# Designing a minibinder against an acyl carrier protein

We began with a helical minibinder of 68 residues, modelled with its first two helices lying against the acyl carrier protein of Actinomadura chibensis.

Starting design: SEEDEAEVARFFRRLFRRLRRRARSYSRRDLYRFFVRVAARRLGDERRGRRFVRRHQRAFMRILFDAD

Target: MVHISSKEGFAMSATFDTLADVLATRFKVDRSKIAPDTTLEEFEFDSLFIVELELVLGEQFGITIEEQTFTPEDTLESIVDLVEGRRAAAGLIS

Co-folded model of the target and the binder:
Amino acid sequence: MVHISSKEGFAMSATFDTLADVLATRFKVDRSKIAPDTTLEEFEFDSLFIVELELVLGEQFGITIEEQTFTPEDTLESIVDLVEGRRAAAGLIS
Amino acid sequence: SEEDEAEVARFFRRLFRRLRRRARSYSRRDLYRFFVRVAARRLGDERRGRRFVRRHQRAFMRILFDAD
């Protein structure tokens, strides 16, 4: 068995897995494009996509994501970090 | 169901609150297609989504474009 507990790969969080599922199933994003370093602009959606995504992720994770929080240059990993920080601040995760 | 459509209407109100100042940068056709996509996704059926948007379209446009 290969030694997989090393820092060779970034650990995928449950938050990232949920984000990926939302993108793939609700927004029909090709799963091959979903990686931590993928930016929102790589999905070629218009600015309406970002508005919808902020609301959808707020619902999904039980937090408020204010308008214009995400930018096209944000990576999925940075979005996960933001979501996890907001959940911790709201007392939804420890 | 009627409860599902009420929930979708509440989501659209939240969506419109964010689009208010930016909606004029989109054509009405692009906005309509976007609203249908959103409704269809949440109702699970494109035909239901189109019907929902068509039924509410006048109220939606008033909320989105009328300040008062």

On binder helix 1, F11, L15 and L19 covered a hydrophobic strip formed by the target's L48, V51 and L55, joined by F34 from helix 2. Around that strip, binder arginines formed salt bridges with target glutamates: R14 and R42 with E59, R18 with E54, and R41 with E52. All structures and binding outcomes here came from computation, and none was measured. Each round made substitutions in the current lead, the best binder up to that point.

1. R14G, R21Y and F34L together gave a much poorer predicted binder. R14 had rested on target L55 and paired with E59, F34 had covered target L48 and E52, and R21 had only grazed target E67. The variant could not be placed reliably, so lost charge pairing and aromatic packing were plausible causes, but unconfirmed.

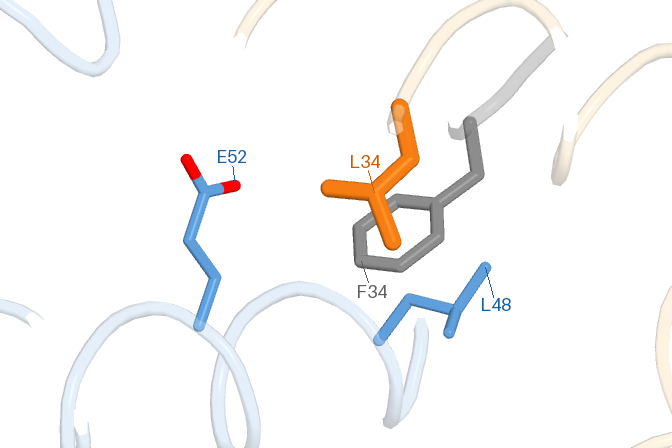
F34L beside target L48 and E52, with the old side chain in gray, the new one in orange and target residues in blue. Each close-up shows one of several predicted models, with close polar atoms joined by dashes; a bond that most other predictions lack is treated as absent in the text.

2. With F11Y, R18Y and Y26I, the modelled interface deteriorated sharply. Y11 kept its contact with target L55 and hydrogen-bonded to E52. Y18 preserved arginine's hydrogen bond to the backbone of target I65 but lost the salt bridge to E54. I26 still touched target L48 but lacked the hydroxyl that had bonded to S47. The lost polar contacts may have outweighed the new one.

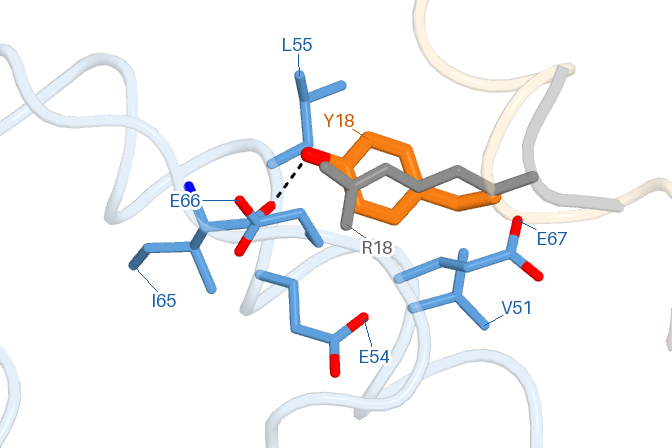
R18Y among target V51, E54, L55, I65, E66 and E67.

3. F11M, R22Q, L31V and R41N brought a large predicted loss. M11 had no lasting contact where phenylalanine had met target L55 and E59. The short, neutral N41 gave up target F27 and the salt bridge to E52, while positions 22 and 31 kept their contacts. The binder also shifted, and its R14 parted from target E59, suggesting that anchoring had weakened on both helices.

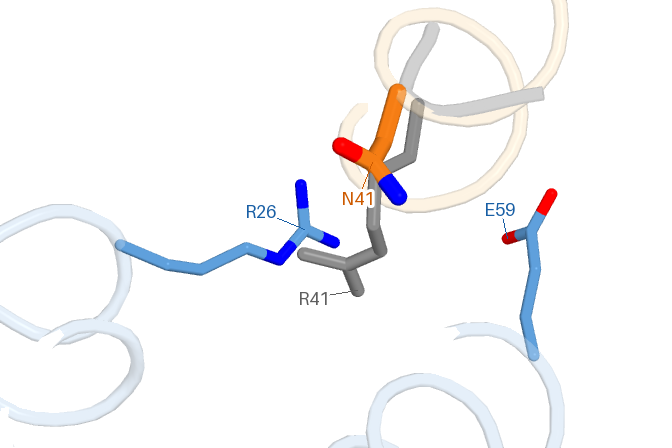
R41N with target R26 and E59, the old binder overlaid on the new pose.

4. D4A, A6E, Y26H and Y32L produced a better predicted binder, which became the current lead. Only loop position 26 steadily touched the target, and histidine, like tyrosine, bonded to target S47 and leaned on L48. Elsewhere, binder L15 gained contact with target E52, and binder R22 with target V51. Helix 1 may have settled more snugly, though no single substitution could be credited.

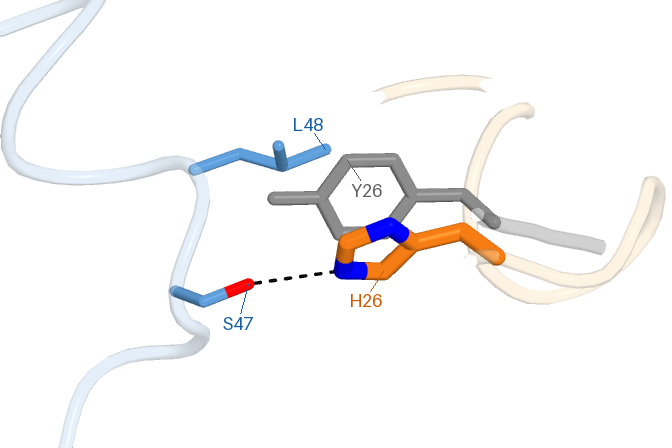
Y26H next to target S47 and L48.

5. The variant carrying R24H, V36I and R42L was far inferior by the score. Positions 24 and 36 stayed out of the interface. On helix 2, leucine removed R42's like-charge encounter with target R26, but also its salt bridge to E59, and found no partner of its own. Binder L15 and R22 lost packing too. The charge pair may have been worth more than the repulsion cost.

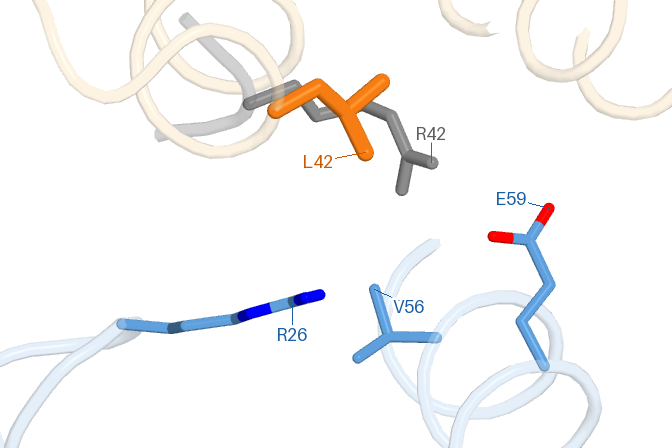
R42L with target R26, V56 and E59.

6. Next came L15M, R22F and L31M, and a large predicted loss. L15 had touched target V51, E52 and L55, whereas methionine held only L55. F22 added target S47 to arginine's contacts with L48 and V51, and M31 pressed more fully on target L48. Extra packing at the edge perhaps could not replace the fit of a branched leucine in the middle.

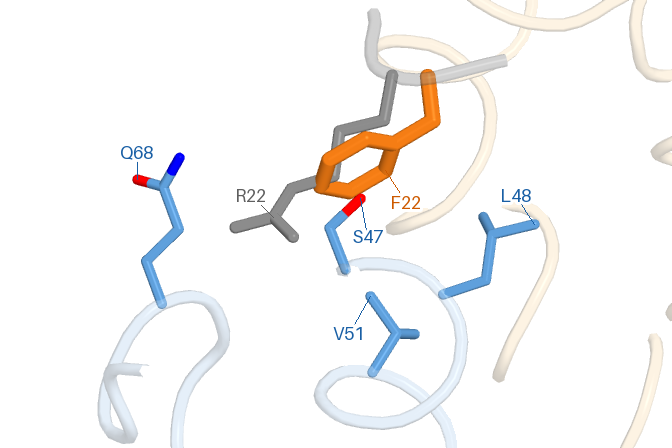
R22F with target S47, L48, V51 and Q68.

7. E2D, F12L, H26Y and F34L made the modelled interface much worse. Positions 2 and 12 had no regular target partner. The restored Y26 lay on target L48, this time without bonding to S47, and the smaller L34 kept target L48 but no longer reached E52. As in round 1, losing the ring at position 34 was one suspect among several.

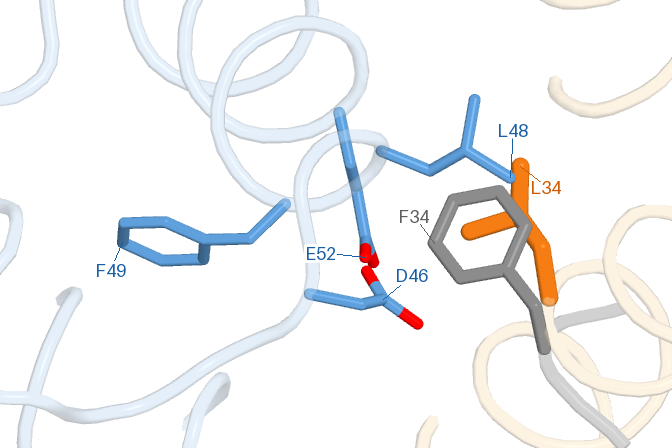
F34L with target D46, L48, F49 and E52.

8. R14E, R17Y and R42K yielded a far poorer predicted binder. E14 still lay against target L55, but the salt bridge to E59 was gone, and a negative charge now faced an acidic surface. K42 retained its pairing with target E59, and position 17 still just brushed target E67. That left the charge reversal as the likeliest cause.

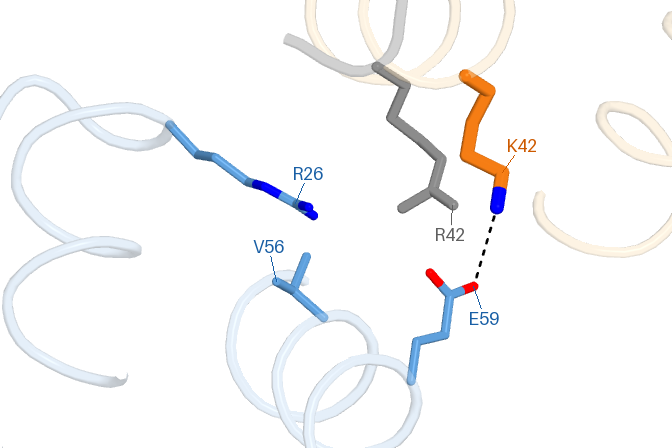
R42K with target R26, V56 and E59.

9. Combining R14M, R17L, F34I and R41F gave a design far inferior by the score. R14 and R41 had paired with target E59 and E52, respectively, which hydrophobic replacements could not do, and isoleucine lacked the broad ring that F34 had laid on target L48 and E52. No dependable binding arrangement emerged, so the new contacts were unknown.

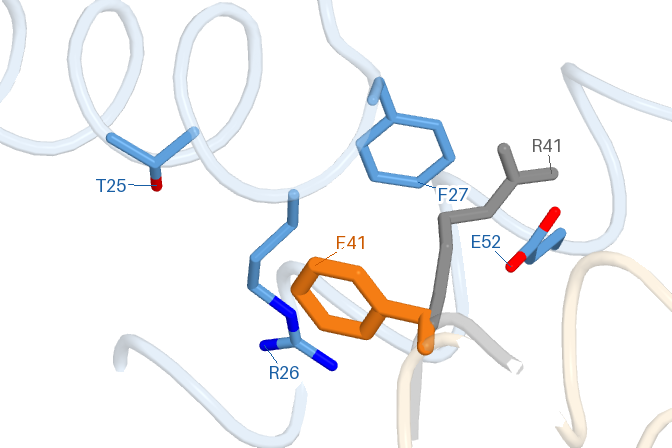
R41F with target T25, R26, F27 and E52, the variant overlaid on the earlier design's pose.

10. With R22I, R37S and Q57E, the modelled interface improved, and all three passed into the current lead. On helix 1, R22 had touched target L48 and V51, whereas I22 sat against S47. Position 37 exchanged a glancing contact with target D46 for one with F49, and position 57, on helix 3, remained uninvolved. Binder L31 now met target L48, binder F34 reached target F49, and binder R14 added packing against target E59. This closer fit may have outweighed the losses, which included binder R18's salt bridge to target E54, but the substitutions' shares could not be separated.

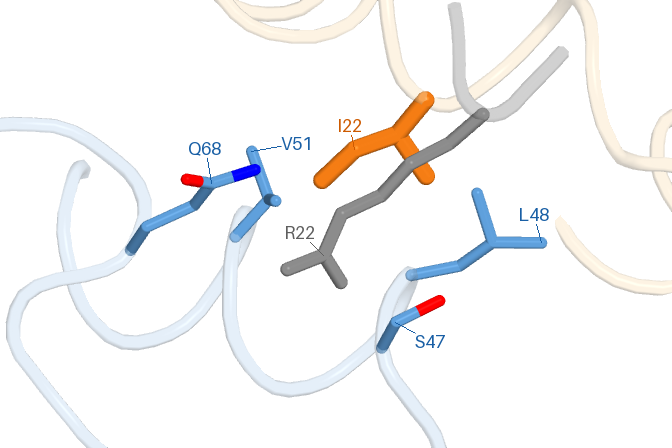
R22I with target S47, L48, V51 and Q68.

11. R18W, L19T, I22L and R41F led to a heavy predicted loss. R18 had lain across target V51 and L55 while bonding to the I65 backbone, L19 had touched target V51, and I22 target S47. R41 had bonded to the backbone of target R26, rested along F27, K28 and F49, and paired with E52. Aromatic rings probably could not reproduce the arginines' mixed roles, although the variant's placement was too uncertain to tell.

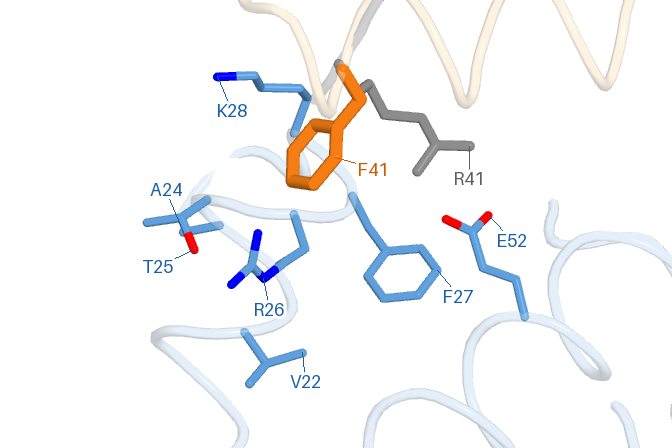
R41F with target V22, A24, T25, R26, F27, K28 and E52, the variant overlaid on the earlier design's pose.

12. F11M, R14E, L15G and R42Y made a much poorer predicted binder, with no convincing placement. Between them, F11 and L15 had covered target E52, L55 and V56. R14 had paired with target E59, and R42, in this lead, with target E52. The substitutions removed hydrophobic bulk and complementary charge together, and glycine may also have loosened helix 1.

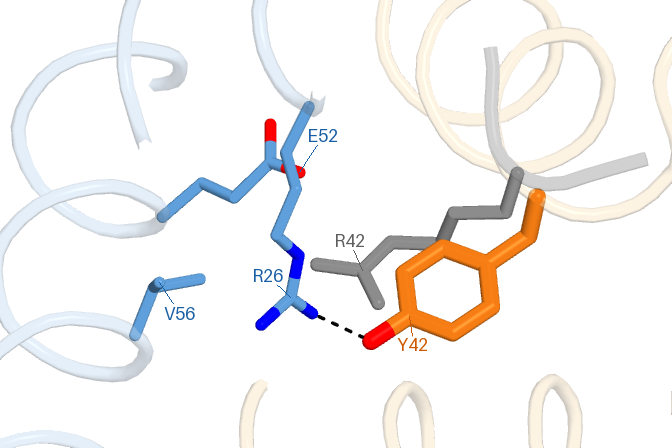
R42Y with target R26, E52 and V56.

13. After R18N, L19A, L31N and R41H, the modelled interface deteriorated severely. L19 and L31 had covered target V51 and L48, while R18 and R41 had reached the target's backbone. The replacements were shorter or more polar and presumably ill suited to those jobs, but there was no trustworthy pose in which to check.

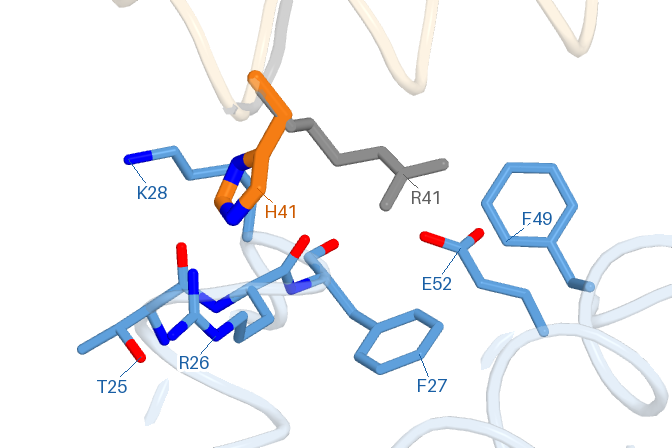
R41H with target T25, R26, F27, K28, F49 and E52, the variant overlaid on the earlier design's pose.

14. R18Q, L19R, R41M and R42E proved far inferior by the score, and left the docking unresolved. Both arginines that had paired with target E52 were gone, one replaced by a potentially repelling acid. L19R put a charge where leucine had met the hydrophobic target V51, and R18Q shortened the side chain that had reached target I65. Any of these could have contributed.

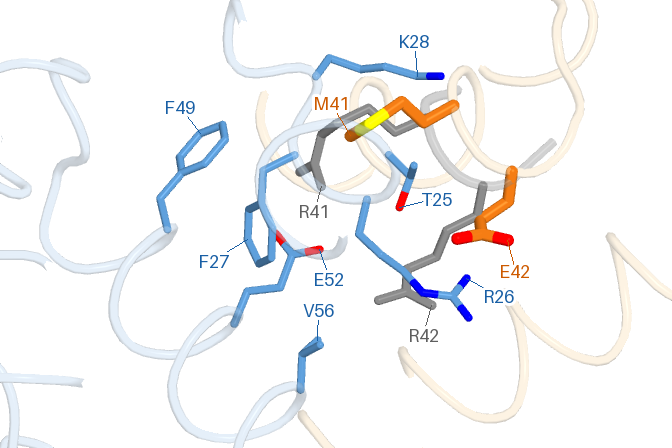
R41M and R42E with target T25, R26, F27, K28, F49, E52 and V56, the variant overlaid on the earlier design's pose.

15. F16I, S25Q and D68Q left predicted binding essentially unchanged, and were not carried forward. Positions 16 and 25 on helix 1 and position 68 at the binder's end made no persistent target contact before or after, which fitted that outcome. Added packing elsewhere, such as binder L19 on target L48, brought no evident benefit.

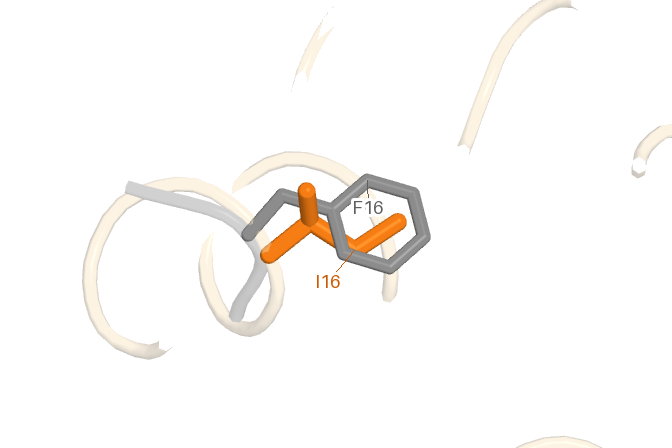
F16I, with no target residue near enough to be drawn.

16. F11W, R14K and R41D resulted in a large predicted loss. W11 kept target L55 and V56 but lost E52. K14, though still positive, no longer paired with target E59 and scarcely reached L55. D41 formed a salt bridge to target R26 at the expense of arginine's wider network, and binder R42 switched from target E52 to E59. Leaving target E52 without those partners may have been costly.

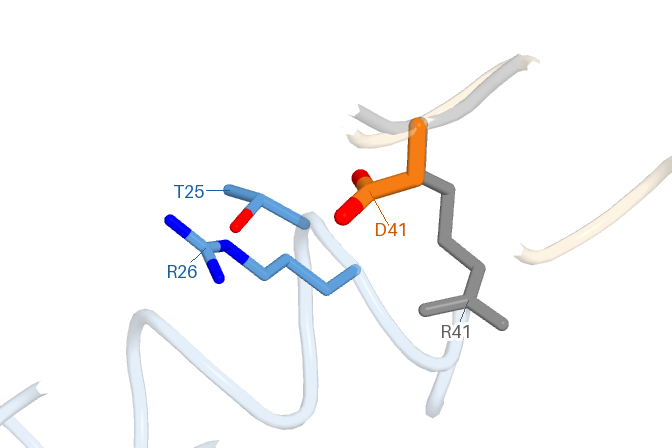
R41D with target T25 and R26, the old binder overlaid on the new pose.

The best design overall was the lead from round 10, carrying D4A, A6E, R22I, Y26H, Y32L, R37S and Q57E. It was a far better predicted binder than the starting design, and its interface was modelled with confidence.

Final design: SEEAEEEVARFFRRLFRRLRRIARSHSRRDLLRFFVSVAARRLGDERRGRRFVRRHERAFMRILFDAD

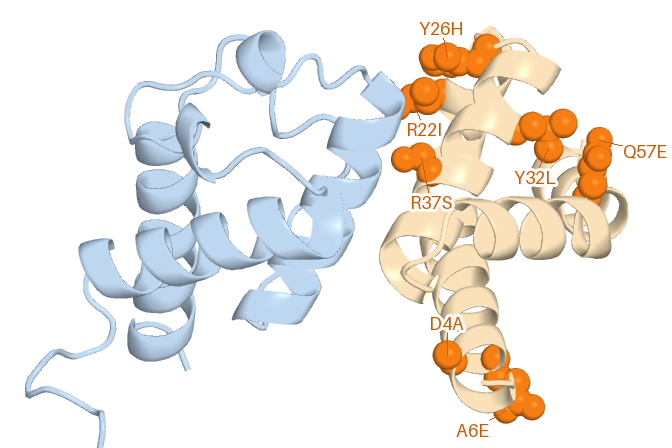
The final complex, with the target pale blue, the binder pale orange and side chains that differ from the start as orange spheres.

So what did this target want? The predictions favored a hydrophobic face over target L48, F49, V51, L55 and V56, supplied by phenylalanines at binder positions 11 and 34 and leucines at 15, 19 and 31. Around it they favored arginines, which offer reach, charge and hydrogen bonding: R14 for target E59, R18 for the backbone of target I65, R41 for target E52 and the R26 backbone, and R42 also for target E52. Near target S47, the preferred design had isoleucine at binder position 22 and a hydrogen-bonding histidine at 26.

Because substitutions always came in groups, these preferences remained inferences. The predictions argued against neutralizing or reversing those four arginines, assuming that lysine could stand in for them, or reshaping the central hydrophobic side chains. Both predicted gains came with that core left intact and the changes confined to the rim and beyond.